# Side-chain preferences at an antibody interface with ComGG

## The starting interface

The starting design was an antibody Fv modelled across the β-strands of competence protein ComGG from Bacillus subtilis. Every structure and binding effect described here was predicted by computation, not measured.

Target sequence: QYISRCMFEKETKELYIGENLLQNGVLLSIRHVLEERKGQEGTQQFLYGRVSYYIHDTSIKEQKEINLRVSTDSGTERTAQIVFDQKQKKLLRWTE

Starting design: VH: QVQLQESGPGLVKPSETLSLTCTVSGFSDKFDEDHWVRQAPGKGLEWLGVIEPSGKTYYNTPFTSRLTISVDTSKNQFSLKLSSVTAADTAVYYCARGRIWHMDHWGQGTLVTVSS VL: EIVLTQSPDFQSVTPKEKVTITCRASQSIIRFLHWYQQKPDQSPKLLIKHSSTLESGIPSRFSGSGSGTDFTLTINSLEAEDAATYYCQQTAGYPLTFGQGTKLEIK

In silico complex, binder last:
């Protein structure tokens, strides 16, 4: 019972850290697109982990496909893909 | 221009430790990651491990007990030590540098033969 | 661990033909899939990054596509210098993994 509770608490914290990093990554990548920065990629070290992203053009000029990878300091890795419309400033899709 | 060059003994006896050094020249990005990859004669590429700028290492599963990757920033070098080698460790060893993704830059490779 | 399976293992091809090599991942890796070319007695060379982005200096006859689990490397008009072994590699998670390779030879 104690071991199961400890594992649940560690898993919950790890999920929260991963989710926080991913949301920060999404915001950074959207900012990259909106500011029209040069390059197709970015990376940022945050507290408890690192976020990286790569931006692809799509067949619709205003829409960018952004692929993100998150690594927590404890070794959990997550990926996600978003589609962002820079004219409407709207997140159209988020897939994990 | 980043350039990588492997160095170390080409012949290692069974049960001993294989030790290689990669010397890096040219500009370094603070997000660059340094990898070791090997290729047994006639076989495919096998990723051994990486050391990240933070000093954190990740090793491929079969090597976790035998492999150590380290860095000497004062000499712009990173190293591989593989303990308790056997003939199965005979391979060309490559160092490579990437930026958390793909490996943009590769050394020329060095053949290490494990033989009595 | 993410396994990458390439097809075919070997292909003998006539110059000027279109060549297609596939890579299948055991789980979704989105577009964290890269292609390398290795000529005999040489180091691997990055060709295509992030599934479809051509690395600087690589001829435009090379292209890549795919997302998720199924990826393709295409050589639109094969040249003799393209005889090599081609590897896919994923960076979606540690341990990083390579496909087993596809060897192309010229007839």

Numbering is sequential along each chain. Binder residues are marked VH or VL, and unmarked residues belong to the target.

VH Glu33 and VH Glu52 formed salt bridges with Arg50, while VH Arg99 paired with Glu41. VL Ile30 and VL Phe32 covered the strands around Asn67 and Thr79, and VL His50 lay against Tyr54. Each candidate was made from, and compared with, the best design so far, called the reference.

## The strand face beneath VL

Candidate 1 had aspartate in place of both VH Glu52, which paired with Arg50, and VH Ile100, which touched Thr43. It also had phenylalanine in place of VL Ile30, which covered Asn67 and Thr79 to Gln81, and lysine in place of VL Arg31, which met His56 and Glu65. It ranked higher and became the reference. VL Phe30 reached Thr95 and Glu96, VL Lys31 kept the Glu65 salt bridge, and VH Asp100 hydrogen-bonded to Ser52. These contacts may have outweighed VH Asp52 disengaging and VH Asp100 approaching the like-charged Glu41.

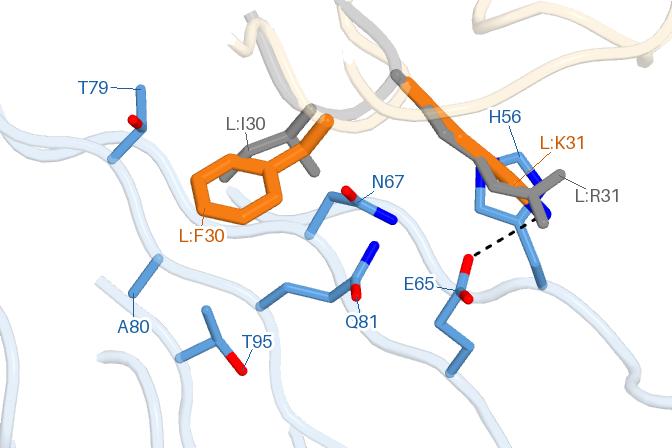
Phenylalanine in place of VL Ile30 and lysine in place of VL Arg31 near Glu65 and Thr79, with old side chains gray, new ones orange and target residues blue. In every panel, a dashed line is a polar contact in that particular model; only those that persist from model to model count as bonds in the text.

Candidate 2 put aspartate in place of VL Phe32, which covered Asn67 to Arg69 and Thr79. Leucine replaced VL Phe30 (over Thr79 to Gln81), VL Lys31 (paired with Glu65) and VL Ala92 (grazing Glu77 and Thr79). It ranked far lower and could not be placed reliably on the target, perhaps because two aromatic surfaces and a salt bridge were removed together.

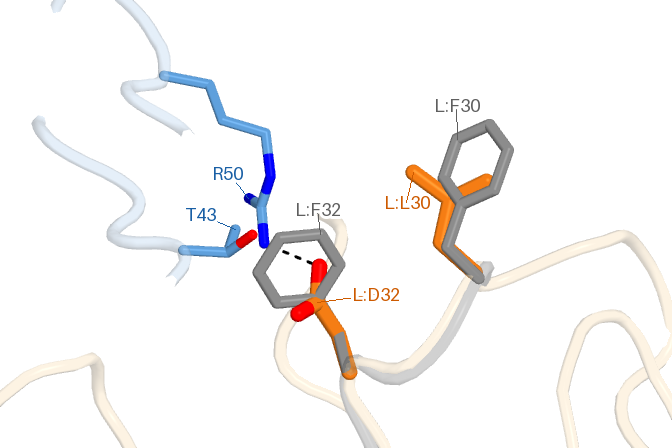
Aspartate in place of VL Phe32 and leucine in place of VL Phe30, with Thr43 and Arg50, the reference overlaid on the candidate's pose.

Candidate 3 combined leucine in place of VL Phe32, the ring over Asn67 to Arg69, with histidine in place of VL Lys49, a framework residue brushing Glu41 and Tyr54. It was far inferior by the score. Its orientation was uncertain, though leucine may substitute poorly for a flat ring on these strands.

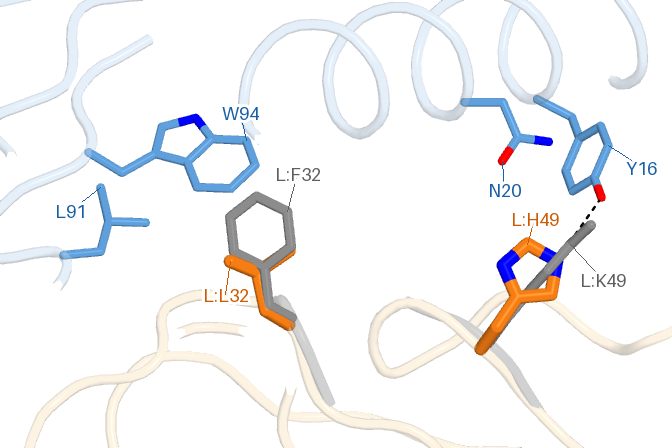
Leucine in place of VL Phe32 and histidine in place of VL Lys49, with Tyr16 and Trp94, the reference overlaid on the candidate's pose.

Candidate 4 had asparagine in place of VH Asp100 (bonded to Ser52) and VL Phe30 (reaching Thr95), plus serine in place of VL His50 (against Tyr54). It ranked lower. All three new residues made hydrogen bonds, but VL Asn30 held only Thr79, suggesting that polar contacts did not repay the lost packing.

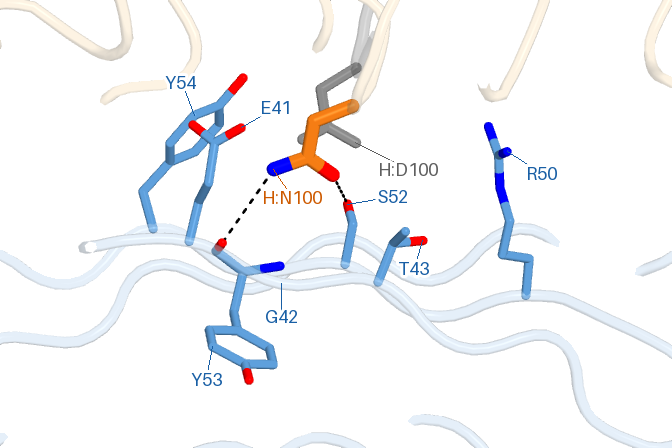
Asparagine in place of VH Asp100, with Glu41, Ser52, Tyr53 and Tyr54.

In candidate 5, tyrosine stood in place of VL Lys31, the partner of Glu65, and aspartate in place of VL Thr91, whose backbone bonded to Arg69. The pair ranked far lower. No dependable complex emerged, but making VL more negative near Glu65 and Glu77 was plausibly unfavourable.

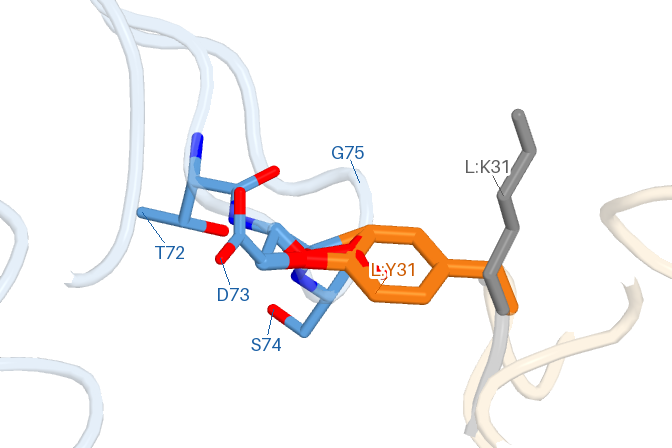
Tyrosine in place of VL Lys31, with Thr72 to Gly75, the reference overlaid on the candidate's pose.

Candidate 6 carried isoleucine in place of VL Lys49, lightly touching Glu41 and Tyr54, and serine in place of VL His50, resting on Tyr54. By the score it was far inferior. Without a trustworthy placement, contacts could not explain why.

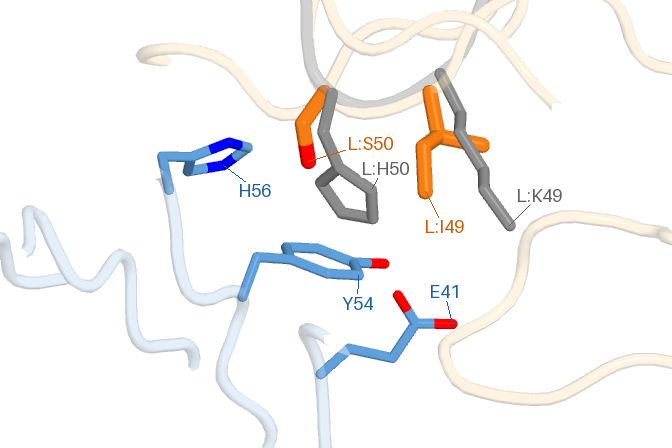
Serine in place of VL His50 and isoleucine in place of VL Lys49, with Glu41, Tyr54 and His56.

Candidate 7 put leucine in place of VL Phe30, which spanned Thr79 to Gln81, Thr95 and Glu96, and threonine in place of VL Tyr94, which lay on Glu77. It ranked below the reference. VL Thr94 hydrogen-bonded to Glu77, while VL Leu30 fell short of Thr95 and Glu96. Reduced packing at either site may have mattered.

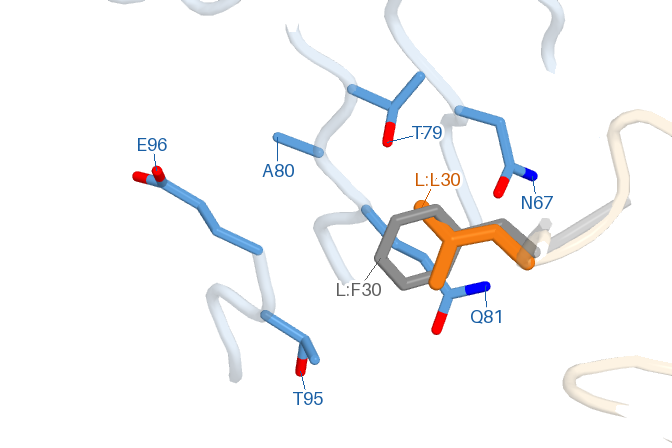
Leucine in place of VL Phe30, with Thr79 to Gln81, Thr95 and Glu96.

## The VH loops and the charges at Glu41, Arg50 and Arg69

Candidate 8 had aspartate in place of VH Trp101, which leaned on Arg69, and histidine in place of VL Phe30, over the patch around Ala80. It proved far inferior by the score. VL His30 kept the same neighbours, and VH Asp101 formed a salt bridge with Arg69 but sat near Glu77. Repulsion and the loss of a large ring probably cost more than the bridge supplied.

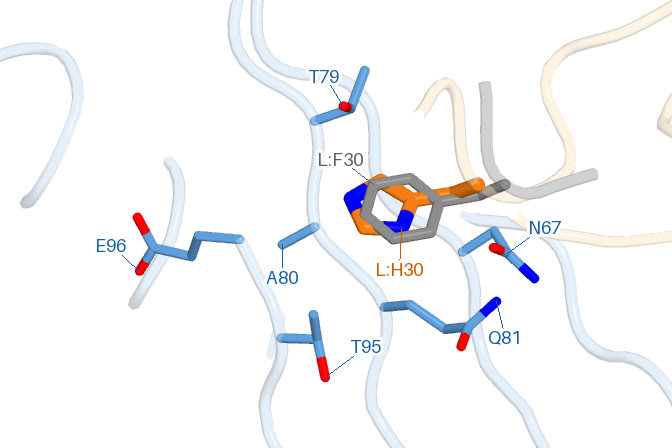
Histidine in place of VL Phe30, with Thr79 to Gln81, Thr95 and Glu96.

Candidate 9 introduced leucine in place of VH Tyr58 (on Gly75), tyrosine in place of VH Trp101 (on Arg69), glutamine in place of VL Lys31 (paired with Glu65) and valine in place of VL His50 (on Tyr54). It ranked far lower. Its position on the target was unresolved, and no single cause could be assigned.

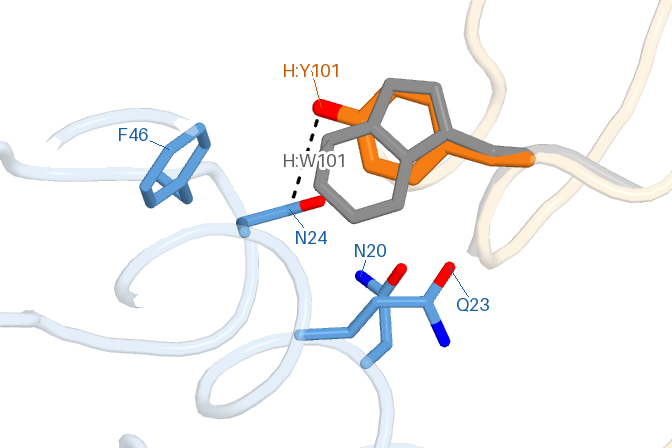
Tyrosine in place of VH Trp101, with Asn20, Gln23 and Phe46, the reference overlaid on the candidate's pose.

Candidate 10 had glutamate in place of VH Lys30 and arginine in place of VH His102, where neither old residue consistently touched the target. It was superior by the score, and both mutations were carried forward. VH Glu30 made no lasting contact, whereas VH Arg102 formed a salt bridge with Glu41. The long, basic arginine was the likelier contributor, although it was not tested alone.

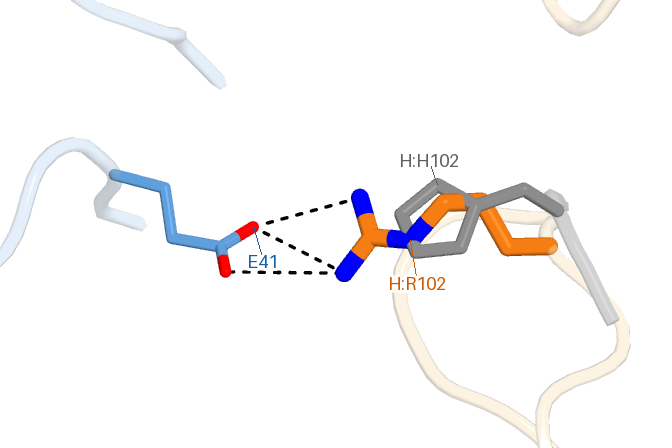
Arginine in place of VH His102, with Glu41.

Candidate 11 joined lysine in place of VH Tyr58, now skimming Ser71 and Thr72, with tyrosine in place of VH Trp101, now covering Arg50, Ser52 and Arg69. It ranked about level and was not retained. VH Lys58 bonded to the Gly75 backbone, and VH Tyr101 stayed on Arg69 while bonding to Glu77, possibly offsetting its smaller surface.

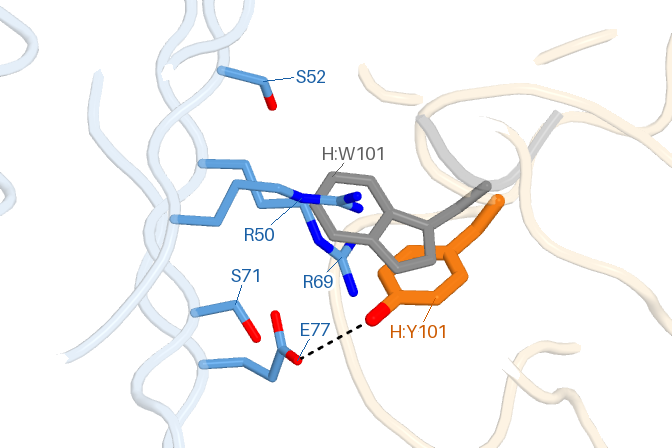
Tyrosine in place of VH Trp101, with Arg50, Ser52, Arg69 and Glu77.

Candidate 12 put histidine in place of VH Glu33, the partner of Arg50, and tyrosine in place of VL Phe30, which extended to Thr95 and Glu96. It ranked far below the reference. VH His33 offered Arg50 only a hydrogen bond, and VL Tyr30 left Thr95 and Glu96 for Asn67. Either loss could have contributed, even though VH Asp52 now paired with Arg50.

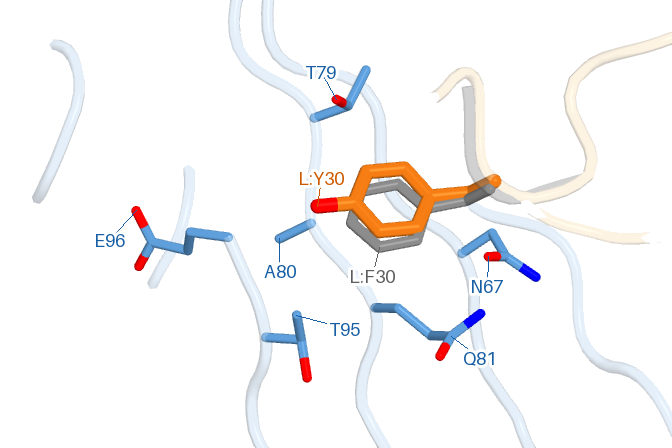
Tyrosine in place of VL Phe30, with Asn67, Thr79 to Gln81, Thr95 and Glu96.

## Thr79, His56 and the surrounding contacts

Candidate 13 had lysine in place of VH Arg99 (bonded to Thr43) and VL Ala92 (grazing Arg69 and Thr79), isoleucine in place of VL Phe30 (over Thr79 to Gln81) and threonine in place of VL Tyr94 (on Glu77). It was roughly equal by the score, so the reference stood. VH Lys99, VL Ile30 and VL Thr94 made little or no contact. VL Lys92, however, lay along Thr79 and bonded to Arg69 through its backbone, perhaps compensating.

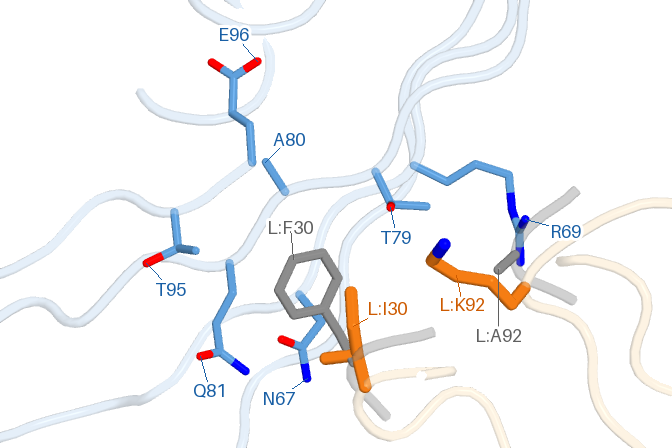
Isoleucine in place of VL Phe30 and lysine in place of VL Ala92, with Arg69, Thr79 and Gln81.

Candidate 14 carried threonine in place of VL Phe30 (around Ala80), serine in place of VL Lys31 (paired with Glu65) and tyrosine in place of VL Lys49 (by now paired with Glu41). The combination ranked far lower. VL Thr30 touched only Asn67, VL Ser31 bonded to His56 and Asn67, and VL Tyr49 met Tyr54. These contacts apparently could not replace the ring and both positive charges.

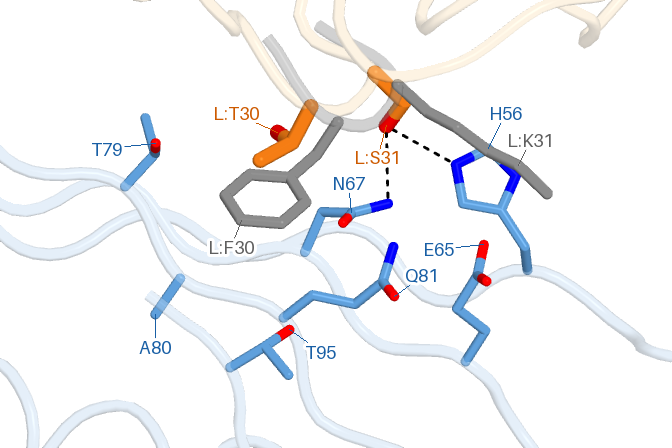
Threonine in place of VL Phe30 and serine in place of VL Lys31, with His56, Glu65 and Asn67.

Candidate 15 had arginine in place of VH Lys56, which bonded to the Asp73 backbone, and lysine in place of VL Gly93, at the fringe of Arg69 and Glu77. The ranking was essentially unchanged, and neither was kept. VH Arg56 spread along Thr72 to Ser74, while VL Lys93 remained peripheral. Extra contact at this turn seemed to add little.

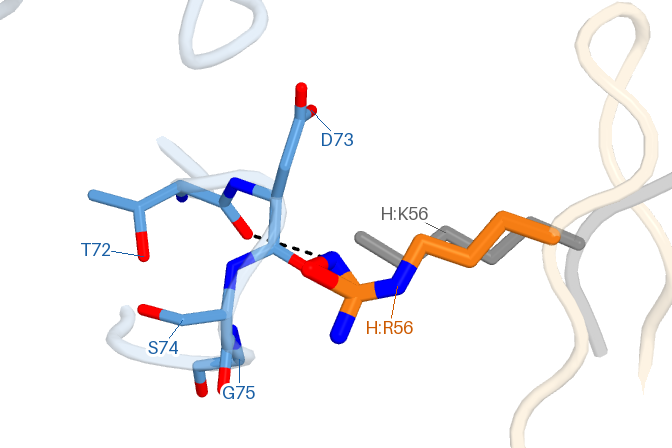
Arginine in place of VH Lys56, with Thr72 to Gly75.

Candidate 16 combined tyrosine in place of VH Trp101 (on Arg50, Ser52 and Arg69), aspartate in place of VL Ser52 (just reaching His56) and lysine in place of VL Ala92 (grazing Arg69 and Thr79). Slightly superior by the score, it became the reference. VH Tyr101 kept Arg69, which also paired with VH Asp100. VL Asp52 bonded to His56, and VL Lys92 both bonded to and lay against Thr79. Firming up these marginal contacts may explain the small gain.

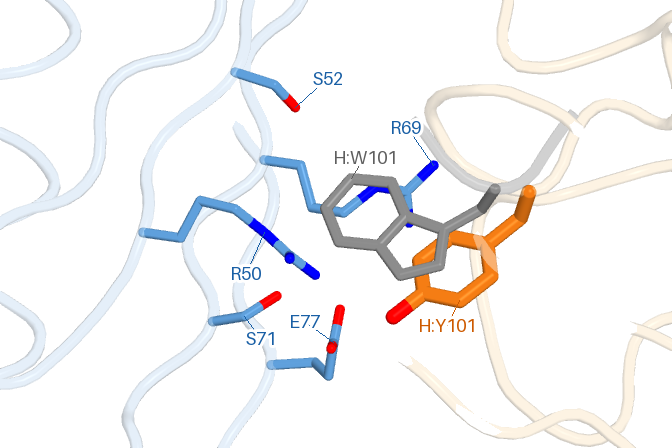
Tyrosine in place of VH Trp101, with Arg50, Ser52 and Arg69.

Candidate 17 introduced tyrosine in place of VH Arg99 (brushing Glu41 and Thr43), asparagine in place of VL Asp52 (bonded to His56), glycine in place of VL Thr91 (backbone bonded to Arg69) and glutamine in place of VL Lys92 (on Thr79). It ranked far lower. VH Tyr99 bonded to Thr43 and Ser52, and VL Gly91 and VL Gln92 preserved the old contacts. However, VL Asn52 scarcely reached His56 and VH Glu33 lost Arg50, which may have contributed to the fall.

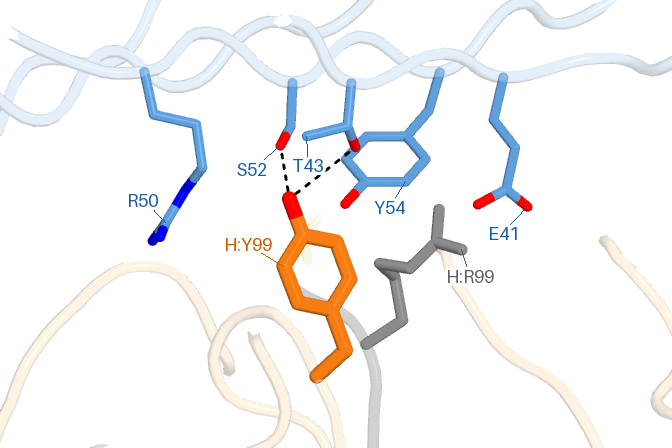
Tyrosine in place of VH Arg99, with Glu41, Thr43 and Ser52.

## The interface as a whole

Candidate 16 was the best design overall, accumulating the mutations of candidates 1, 10 and 16. It ranked far higher than the start, and its interface was predicted with confidence.

Final design: VH: QVQLQESGPGLVKPSETLSLTCTVSGFSDEFDEDHWVRQAPGKGLEWLGVIDPSGKTYYNTPFTSRLTISVDTSKNQFSLKLSSVTAADTAVYYCARGRDYRMDHWGQGTLVTVSS VL: EIVLTQSPDFQSVTPKEKVTITCRASQSIFKFLHWYQQKPDQSPKLLIKHSDTLESGIPSRFSGSGSGTDFTLTINSLEAEDAATYYCQQTKGYPLTFGQGTKLEIK

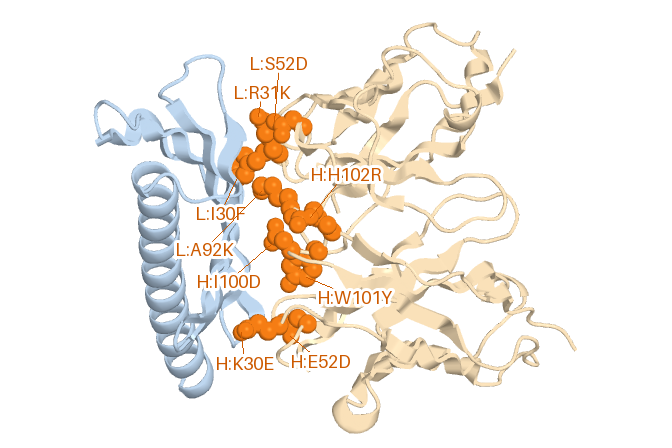
The final complex, with the target pale blue, the binder pale orange and side chains that differ from the start as orange spheres.

The predictions favoured aromatic cover on the strands, bordered by complementary charges. The cover came from VL Phe30 over Thr79 to Gln81, Thr95 and Glu96, VL Phe32 over Asn67 and Arg69, VL His50 on Tyr54, and tyrosine or tryptophan at VH position 101 on Arg69. Acidic VH Glu33 and VH Asp100 met Arg50 and Arg69, while basic VH Arg102 and VL Lys31 met Glu41 and Glu65. VL Asp52 and VL Lys92 added hydrogen bonds to His56 and Thr79.

The predictions disfavoured candidates with small polar residues at VL position 30, aspartate in place of a ring beside Arg69, or replacements for VL Lys31, VL Phe32, VL Lys49, VL His50 or VH Glu33. Because mutations always came in groups, these preferences remain inferences about predicted binding.